Client: The target is a universal stress protein from Streptococcus, from a family widely linked to bacterial stress survival; the chain here may be one domain of it. The binder is a 75-residue minibinder. Both are numbered from the first residue shown.

Target sequence: MTQQKYENIMVAVDGSREAELAFEKGVNVALRNASRLTIAHVIDTRALQSVSTFDAEVYEDLQEEAQKLMTEYKEKAQKAGVKYVDVVIELGNPKTLLSTDIPDEHKVDLIMVGATGLNAFERLLVGSSSEYILRHAKVDLLVVRDKEKTF

Starting binder: DDDEDEKDIIRIILDSGDGDDEEAEEFKKEFKEILDKYKLTPYLSIENDDGDNYLILAMKRKDLIRLIDLAKKNQ

Computed backbone of the complex, before any changes:
């Protein structure tokens, strides 16, 4: 990894424990590479598409919650010393947005994600979100595992 | 174009933990056995970065997609 220099690293966050671990590693990797850090969050609108009417209050609550989450991550990365932190909030399908759209638009050259249960190596290949990113991403992928799990 | 093959290579980096080198080598061995099962010989190595061990898998995207498809069929 240090043999490959990355210029813009993307970390996908959603408030989960896996995403927290990936973010923490992403800050360290960004510091070691002197790279930009792009923190990405996707508001998954697929559940909203099943509703015939759109509730503006629910939508605004989701965006406010996302903004609060992203502000906290940005501040933490800046306090750790990352010089260039970009925050991206998008609405839509997380799989397509995280694997291609956001990385292409922001010139990302490393995607970082957290994963649960990577003690069985074939499971990386068949997890729903990780599998999609593996198939479609055009850049390198770093998978961060939960270090607190015992073997 | 032959140079196109290097542009299509993607690296999958697995954080193997901050444990000792023995754990990382066992991780690599297990992954190599899986790759051999599917008759794939991608680049596979352990790289240390500031005390952290990473398992690096590098292959052409089309080979990665084939690996994923084969792994799903064997579930």
């Amino acid at each position: 990894m240090t043999q490959q220099k990355y210029e813009n690293i993307m970390v996908a966050v959603d408030g989960s424990r896996e995403a927290e671990l990936a973010f923490e590693k992403g800050v360290n990797v960004a510091l070691r590479n002197a790279s930009r850090l792009t923190i990405a969050h996707v508001i998954d609108t697929r559940a909203l598409q099943s509703v015939s009417t759109f509730d503006a209050e629910v939508y605004e609550d989701l965006q406010e919650e996302a903004q609060k989450l992203m502000t906290e991550y940005k501040e933490k990365a800046q306090k750790a010393g990352v010089k260039y932190v970009d925050v991206v909030i998008e609405l839509g399908n997380p799989k397509t947005l995280l694997s291609t759209d956001i990385p292409d638009e922001h010139k990302v050259d490393l995607i970082m994600v957290g994963a649960t249960g990577l003690n069985a190596f074939e499971r990386l290949l068949v997890g729903s979100s990780s599998e999609y990113i593996l198939r479609h991403a055009k850049v390198d992928l770093l998978v961060v595992r939960d270090k607190e799990k015992t073997f | 174009d032959d140079d196109e093959d290097e542009k299509d290579i993607i690296r999958i980096i697995l954080d193997s933990g901050d444990g000792d080198d023995e754990e990382a080598e066992e991780f690599k061995k297990e992954f190599k056995e899986i790759l051999d099962k599917y008759k794939l010989t991608p680049y596979l190595s352990i790289e240390n970065d500031d005390g952290d061990n990473y398992l690096i898998l590098a292959m052409k995207r089309k080979d990665l997609i084939r690996l994923i498809d084969l792994a799903k069929k064997n579930q």

What does the binding site look like?

Consultant: It is greasy with charged edges. The target's Phe121, Leu124, Leu125, Val126 and Leu134 lie on helices, beside a strand running through Leu141, Leu142 and Val143. Around them sit basic Lys25, Arg32 and Arg135, and acidic Glu122, Glu131 and Asp140. The binder's first strand pairs with that target strand, while its two helices cover the greasy helical surface. Everything discussed here, structures and outcomes alike, is computed; no assay stands behind it. The starting binder is the first incumbent, meaning the best design so far.

Client: How does the p.Arg11Phe/p.Asp15Gly variant fare against the target compared with the incumbent?

Consultant: It is predicted to fare far worse, so the incumbent stays. Both mutations fall on the binder's first strand. Arg11 hydrogen-bonds to the target's Gln4 and lies against Asp140, while Asp15 forms salt bridges with Lys25 and Lys147. The model finds no placement it trusts for the variant, so its new contacts can't be read. A likely reason is that neither Phe nor Gly can replace those polar and charged contacts.

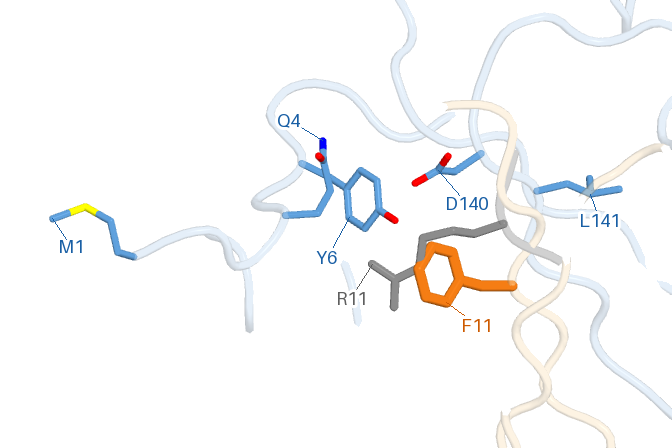
p.Arg11Phe, with the old side chain in gray, the new one in orange and the target's Met1, Gln4, Tyr6, Asp140 and Leu141 in blue. Dashes in these pictures mark polar contacts in a single prediction; only those that persist from model to model count as bonds in the text.

Client: True or false: p.Glu30Lys/p.Ile68Val would cost the binder some of its binding.

Consultant: True, binding is predicted to be lost, and the incumbent stays. On helix 1, Glu30 has no lasting contact, and Lys30 only grazes the target's Phe151. On helix 2, Ile68 sits against Leu125, Glu131, Leu134 and Arg135; Val68 keeps all but Leu125. The smaller side chain probably fills the greasy pocket less well, though the two mutations aren't separated.

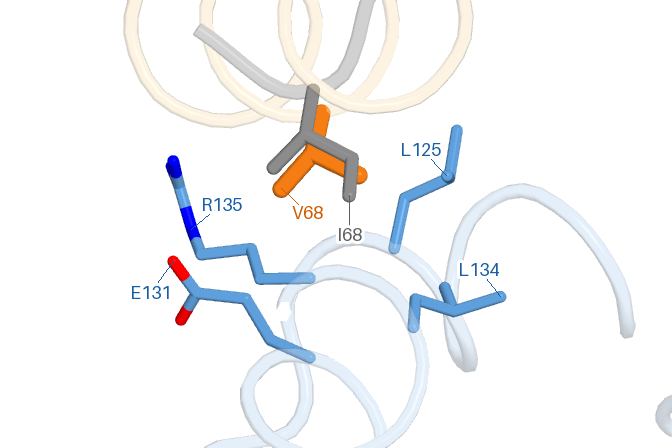
p.Ile68Val beside the target's Leu125, Glu131, Leu134 and Arg135.

Client: Would the p.Phe27Glu/p.Glu30Ile variant be preferred over the incumbent?

Consultant: No; neither is predicted to bind better, so the incumbent stays. Both positions are on helix 1. Phe27 merely grazes the target's Leu118, whereas Glu27 forms a salt bridge with Arg123 and a hydrogen bond to the backbone of Ala120. Ile30, like Glu30, finds no steady partner. Elsewhere, the binder's Ile34 and Tyr38 lose their contacts with Glu122, which may offset the gain.

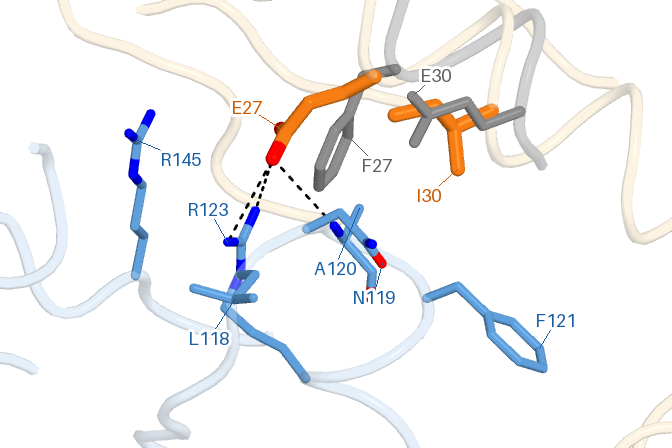
p.Phe27Glu and p.Glu30Ile near the target's Leu118, Asn119, Ala120, Phe121, Arg123 and Arg145.

Client: Does p.Glu23Lys/p.Phe27Leu weaken or strengthen the binder's association with the target?

Consultant: Neither, by prediction, and the incumbent stays. At the start of helix 1, Glu23 brushes the target's Arg145, while Lys23 brushes Lys147, another positive charge. Leu27 gains a greasy contact with Phe151. Against that, the binder's Ile10 and Ile12 lose their packing on Val139 and Leu141, so gains and losses may roughly cancel.

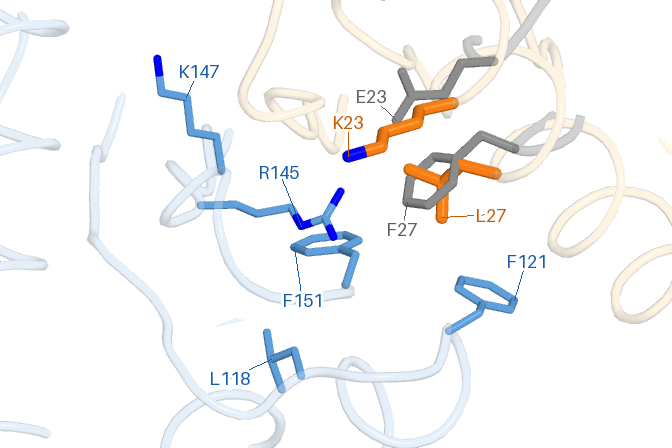
p.Phe27Leu and p.Glu23Lys near the target's Leu118, Phe121, Arg145, Lys147 and Phe151.

Client: What is the effect of p.Glu30Pro/p.Lys72Phe on affinity?

Consultant: No discernible effect is predicted, so the incumbent stays. Residue 30 remains without a steady contact. Lys72, on helix 2, lies against the target's Val126 and pairs with Glu131, though close to like-charged Arg135. Phe72 keeps Val126 but gives up the salt bridge. Losing the awkward neighbor as well as the good partner may explain the even result.

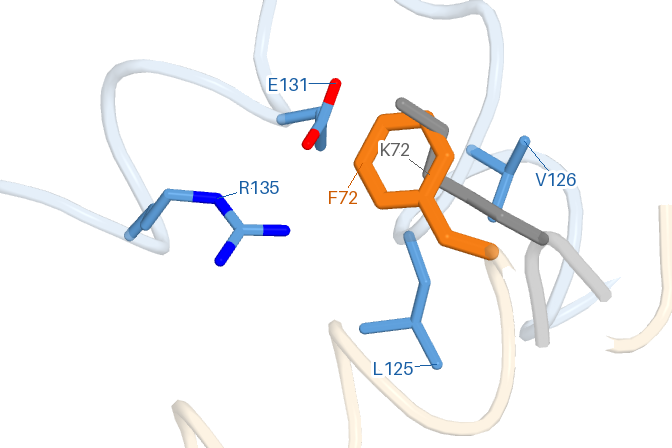
p.Lys72Phe beside the target's Leu125, Val126, Glu131 and Arg135.

Client: How does the p.Arg11Tyr/p.Tyr54Arg variant compare with the incumbent?

Consultant: It is predicted to fare worse, and the incumbent stays. Tyr11 keeps the strand pairing and the contact with the target's Asp140, but not the hydrogen bond to Gln4. On strand 3, Tyr54 packs on Met1 and hydrogen-bonds to Lys25 and Arg32. Arg54 loses all of that and sits near Arg32, where like charges probably repel. The two effects can't be told apart.

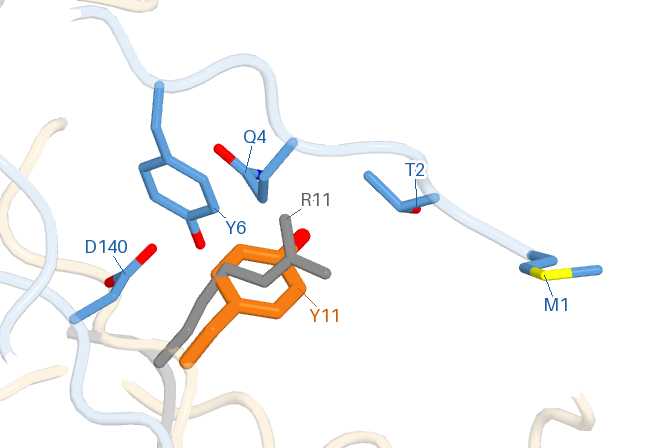
p.Arg11Tyr beside the target's Met1, Thr2, Gln4, Tyr6 and Asp140.

Client: True or false: p.Glu23Gln/p.Ile65Val would cost the binder some of its binding.

Consultant: True, a loss is predicted; the incumbent stays. Yet the contacts hardly account for it. Gln23 loses only a glancing touch on the target's Arg145, and Val65, on helix 2, grazes Arg135 just as Ile65 does. The binder's Asp49 also loses its packing on Arg32, but that is thin evidence for a cause.

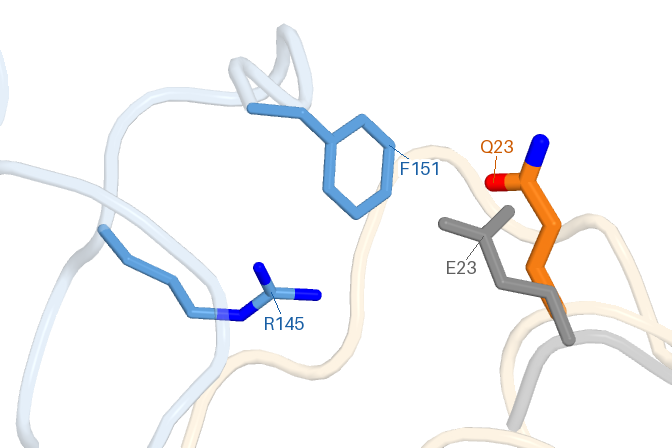
p.Glu23Gln near the target's Arg145 and Phe151.

Client: Would the p.Asp15Glu/p.Leu64Asn variant be preferred?

Consultant: No, the incumbent is predicted to bind better and stays. Glu15 keeps the salt bridge with the target's Lys25 but loses the one with Lys147, along with the strand pairing to Val143. On helix 2, Leu64 packs on Leu134, while Asn64 hydrogen-bonds to that residue's backbone instead. A polar side chain is probably a poor trade in a greasy spot, though either mutation could be responsible.

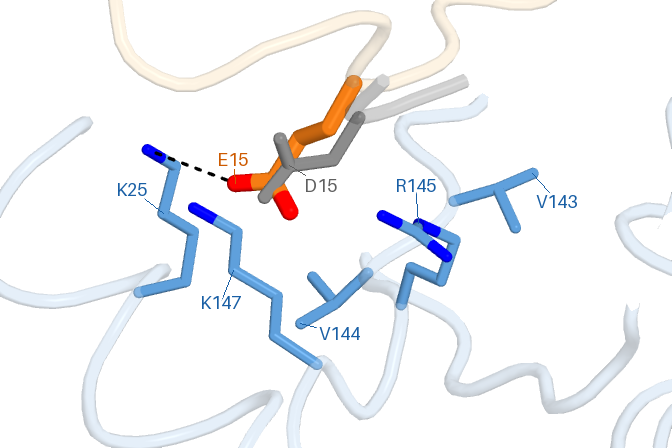
p.Asp15Glu beside the target's Lys25, Val143, Val144, Arg145 and Lys147.

Client: Does p.Glu47Arg/p.Ile68Glu weaken or strengthen the association?

Consultant: It is expected to weaken it, so the incumbent stays. On strand 2, Glu47 hydrogen-bonds to the backbone of the target's Met1 and packs on Gln3; Arg47 has no steady contact. Glu68 gains a salt bridge with Arg135 but loses Leu134 and lies near Glu131. That like charge, in a largely greasy setting, may outweigh the new pairing.

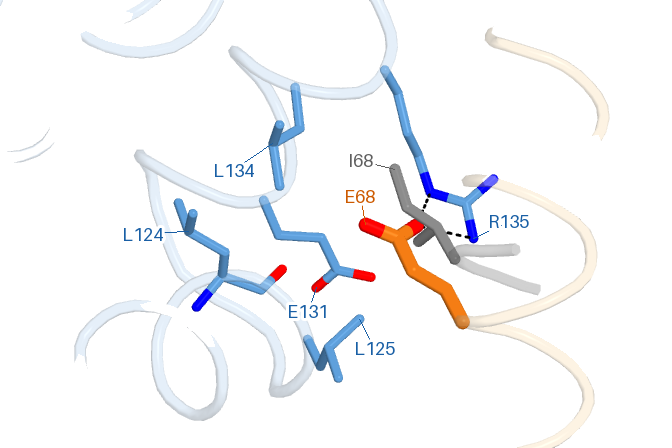
p.Ile68Glu beside the target's Leu124, Leu125, Glu131, Leu134 and Arg135.

Client: What does p.Leu14Phe/p.Asp50Tyr do to affinity?

Consultant: Affinity is predicted to increase, and this variant becomes the incumbent, carrying Phe14 and Tyr50 forward. On strand 1, Leu14 packs on the target's Val143; Phe14 also reaches Leu124. In a loop, Asp50 only grazes Arg32, while Tyr50 packs on it. The binder's Asp52 now pairs with Arg32, as Asp49 no longer does. Larger aromatic side chains probably cover more surface, but the mutations share the credit.

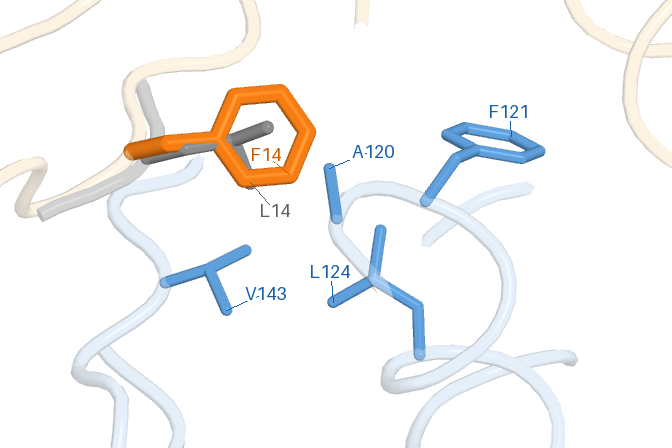
p.Leu14Phe beside the target's Ala120, Phe121, Leu124 and Val143.

Client: Against that new incumbent, how does p.Asn48Tyr/p.Arg61His fare?

Consultant: Worse, by prediction, and the incumbent stays. Tyr48, on strand 2, loses a faint touch on the target's Thr2. On helix 2, Arg61 hydrogen-bonds to the backbones of Arg135 and Ala137; His61 holds those of Leu134 and Arg135. The shorter side chain may explain the lost reach to Ala137, but such small changes don't clearly explain the result.

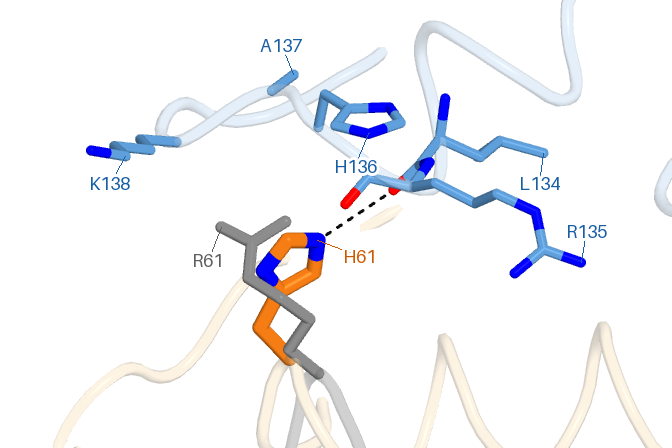
p.Arg61His beside the target's Leu134, Arg135, His136, Ala137 and Lys138.

Client: True or false: p.Arg11Gln/p.Asp49Asn would cost the binder some of its binding.

Consultant: True, a loss is predicted, and the incumbent stays. In the incumbent, Arg11 forms a salt bridge with the target's Asp140 and a hydrogen bond to Gln4. Gln11 still hydrogen-bonds to Asp140, but without a charge it can't form the salt bridge, a plausible cause. Asn49 only grazes Arg32, as Asp49 does, but it too has lost its charge.

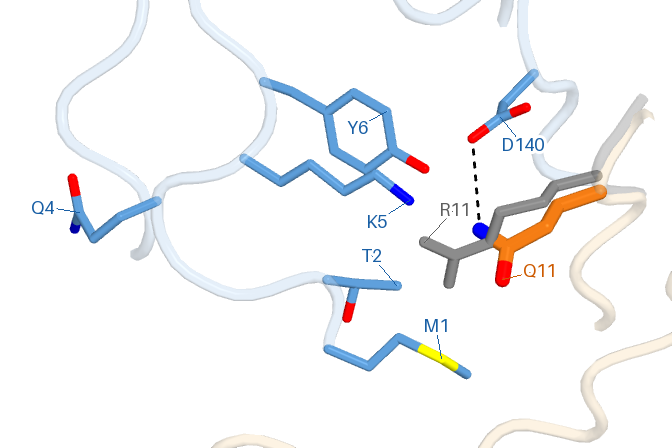
p.Arg11Gln beside the target's Met1, Thr2, Gln4, Lys5, Tyr6 and Asp140.

Client: Would the p.Asp15Tyr/p.Phe27Val variant be preferred?

Consultant: No, the incumbent is predicted to bind better and stays. Tyr15 packs on the target's Lys25 and Val144 and keeps the strand pairing with Val143, but gives up the salt bridge with Lys25. Val27 only grazes Arg145, where Phe27 packs firmly. Lost charge pairing and a smaller side chain may both contribute.

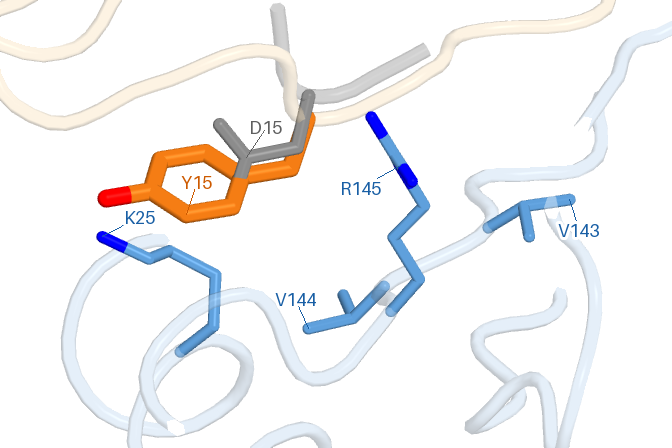
p.Asp15Tyr beside the target's Lys25, Val143, Val144 and Arg145.

Client: Does p.Asp52Tyr/p.Arg61Gln weaken or strengthen the association?

Consultant: It is predicted to weaken it; the incumbent stays. On strand 3, Asp52 forms salt bridges with the target's Lys25 and Arg32, while Tyr52 only packs on Arg32. Gln61 keeps the same backbone hydrogen bonds as Arg61, to Arg135 and Ala137. The contacts therefore point toward the lost negative charge at 52, without proving it.

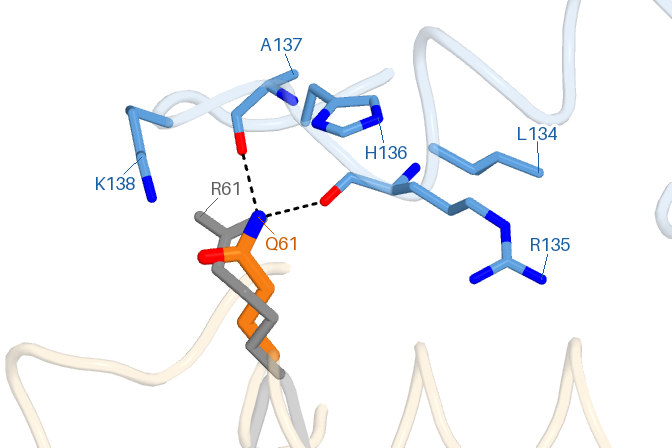
p.Arg61Gln beside the target's Leu134, Arg135, His136, Ala137 and Lys138.

Client: What is the effect of p.Phe27Leu/p.Ile65Asn on affinity?

Consultant: An increase is predicted, and the variant becomes the incumbent, adding Leu27 and Asn65 to Phe14 and Tyr50. Leu27 packs on the target's Phe151 instead of Arg145, probably a better match for a greasy side chain. Asn65 grazes Arg135 much as Ile65 does. The binder's Leu35 also gains Phe121, while Arg11 loses Gln4 and Glu23 loses Lys147. Neither mutation is tested alone here.

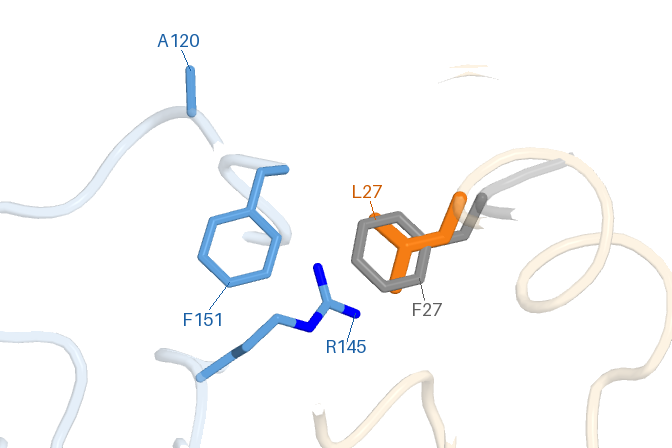
p.Phe27Leu near the target's Ala120, Arg145 and Phe151.

Client: How does p.Phe14Leu/p.Asp18Tyr compare with this incumbent?

Consultant: It is predicted to fare worse, so the incumbent stays. Phe14 packs on the target's Phe121, Leu124 and Val143; Leu14 keeps only Val143. In a loop, Tyr18 gains a hydrogen bond to the backbone of Lys147, which evidently doesn't compensate. The smaller side chain at 14 is the likelier cause.

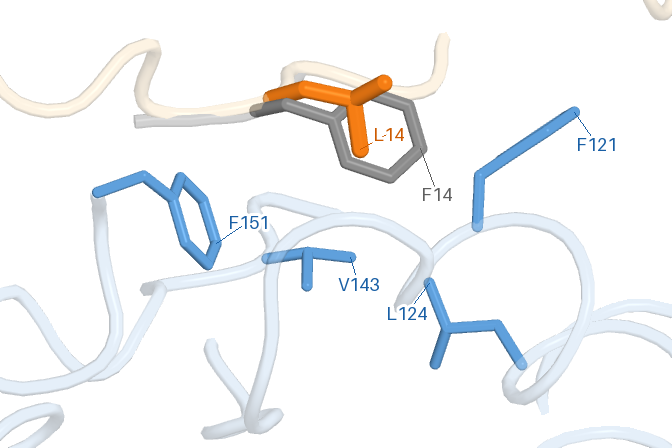
p.Phe14Leu beside the target's Phe121, Leu124, Val143 and Phe151.

Client: True or false: p.Ile12Val/p.Ile68Leu would cost the binder some of its binding.

Consultant: True, a loss is predicted, and the incumbent stays. On strand 1, Val12 still packs on the target's Leu134. Leu68 keeps Leu125, Leu134 and Arg135 but loses Glu131. Elsewhere the binder's Leu35 lets go of Phe121, and Leu64 of Leu134. Ile68 may simply fit better, but the contacts don't settle which mutation matters.

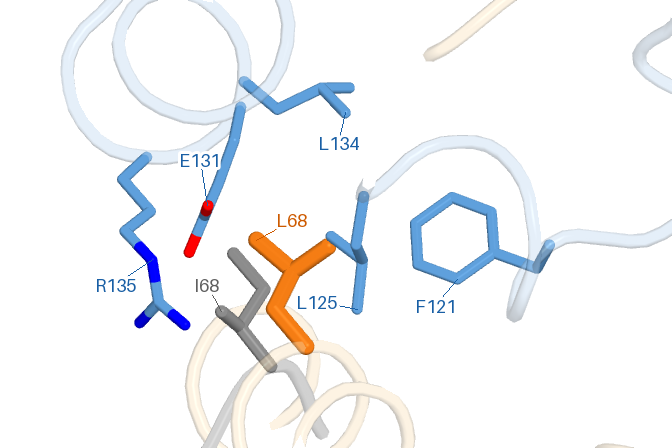
p.Ile68Leu beside the target's Phe121, Leu125, Glu131, Leu134 and Arg135.

Client: Which design ends up best?

Consultant: The one carrying p.Leu14Phe/p.Phe27Leu/p.Asp50Tyr/p.Ile65Asn, predicted to be far better than the starting binder.

Final binder: DDDEDEKDIIRIIFDSGDGDDEEAEELKKEFKEILDKYKLTPYLSIENDYGDNYLILAMKRKDLNRLIDLAKKNQ

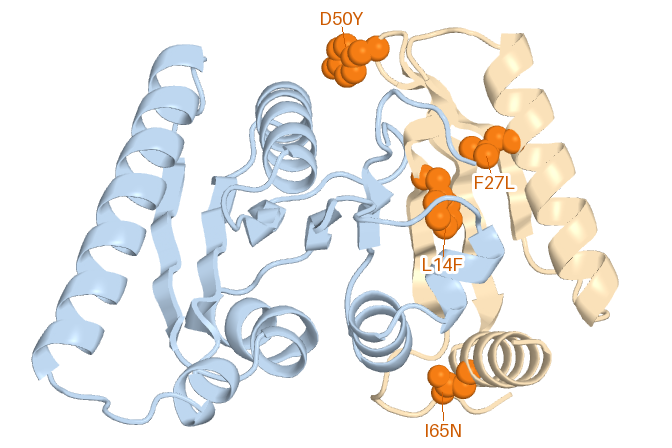
The whole final complex, with the target in pale blue, the binder in pale orange and the side chains that differ from the start as orange spheres.

Client: So what does this target want from a binder?

Consultant: The predictions favor a greasy core with well-placed charges around it. At 14, a large aromatic suits the target's Phe121, Leu124 and Val143: Phe arrives with a gain, and reverting to Leu comes with a loss, though each time with a partner mutation. At 68, Ile is favored over Val, Leu and Glu, and Leu64 suits Leu134 better than a polar Asn seems to.

On the first strand, keep Arg11 facing Asp140, since Phe, Tyr and Gln all accompany losses, and keep Asp15, since Gly, Glu and Tyr do too. Asp52 is best left acidic toward Lys25 and Arg32, and Tyr54 shouldn't become another positive charge there. Arg61 looks worth keeping, though the contacts explain that poorly.

Position 27 is more forgiving: Leu is level in one background and part of a gain in another, and Glu is level, while Val appears only in a losing pair. Position 30 makes little contact, so it offers little to build on. Tyr50 looks useful against Arg32, but was tried only alongside Phe14. Above all, avoid shrinking the greasy contacts, placing like charges together, or giving up the charged partners of the first strand. Because the mutations came in pairs, these remain leanings, not proofs.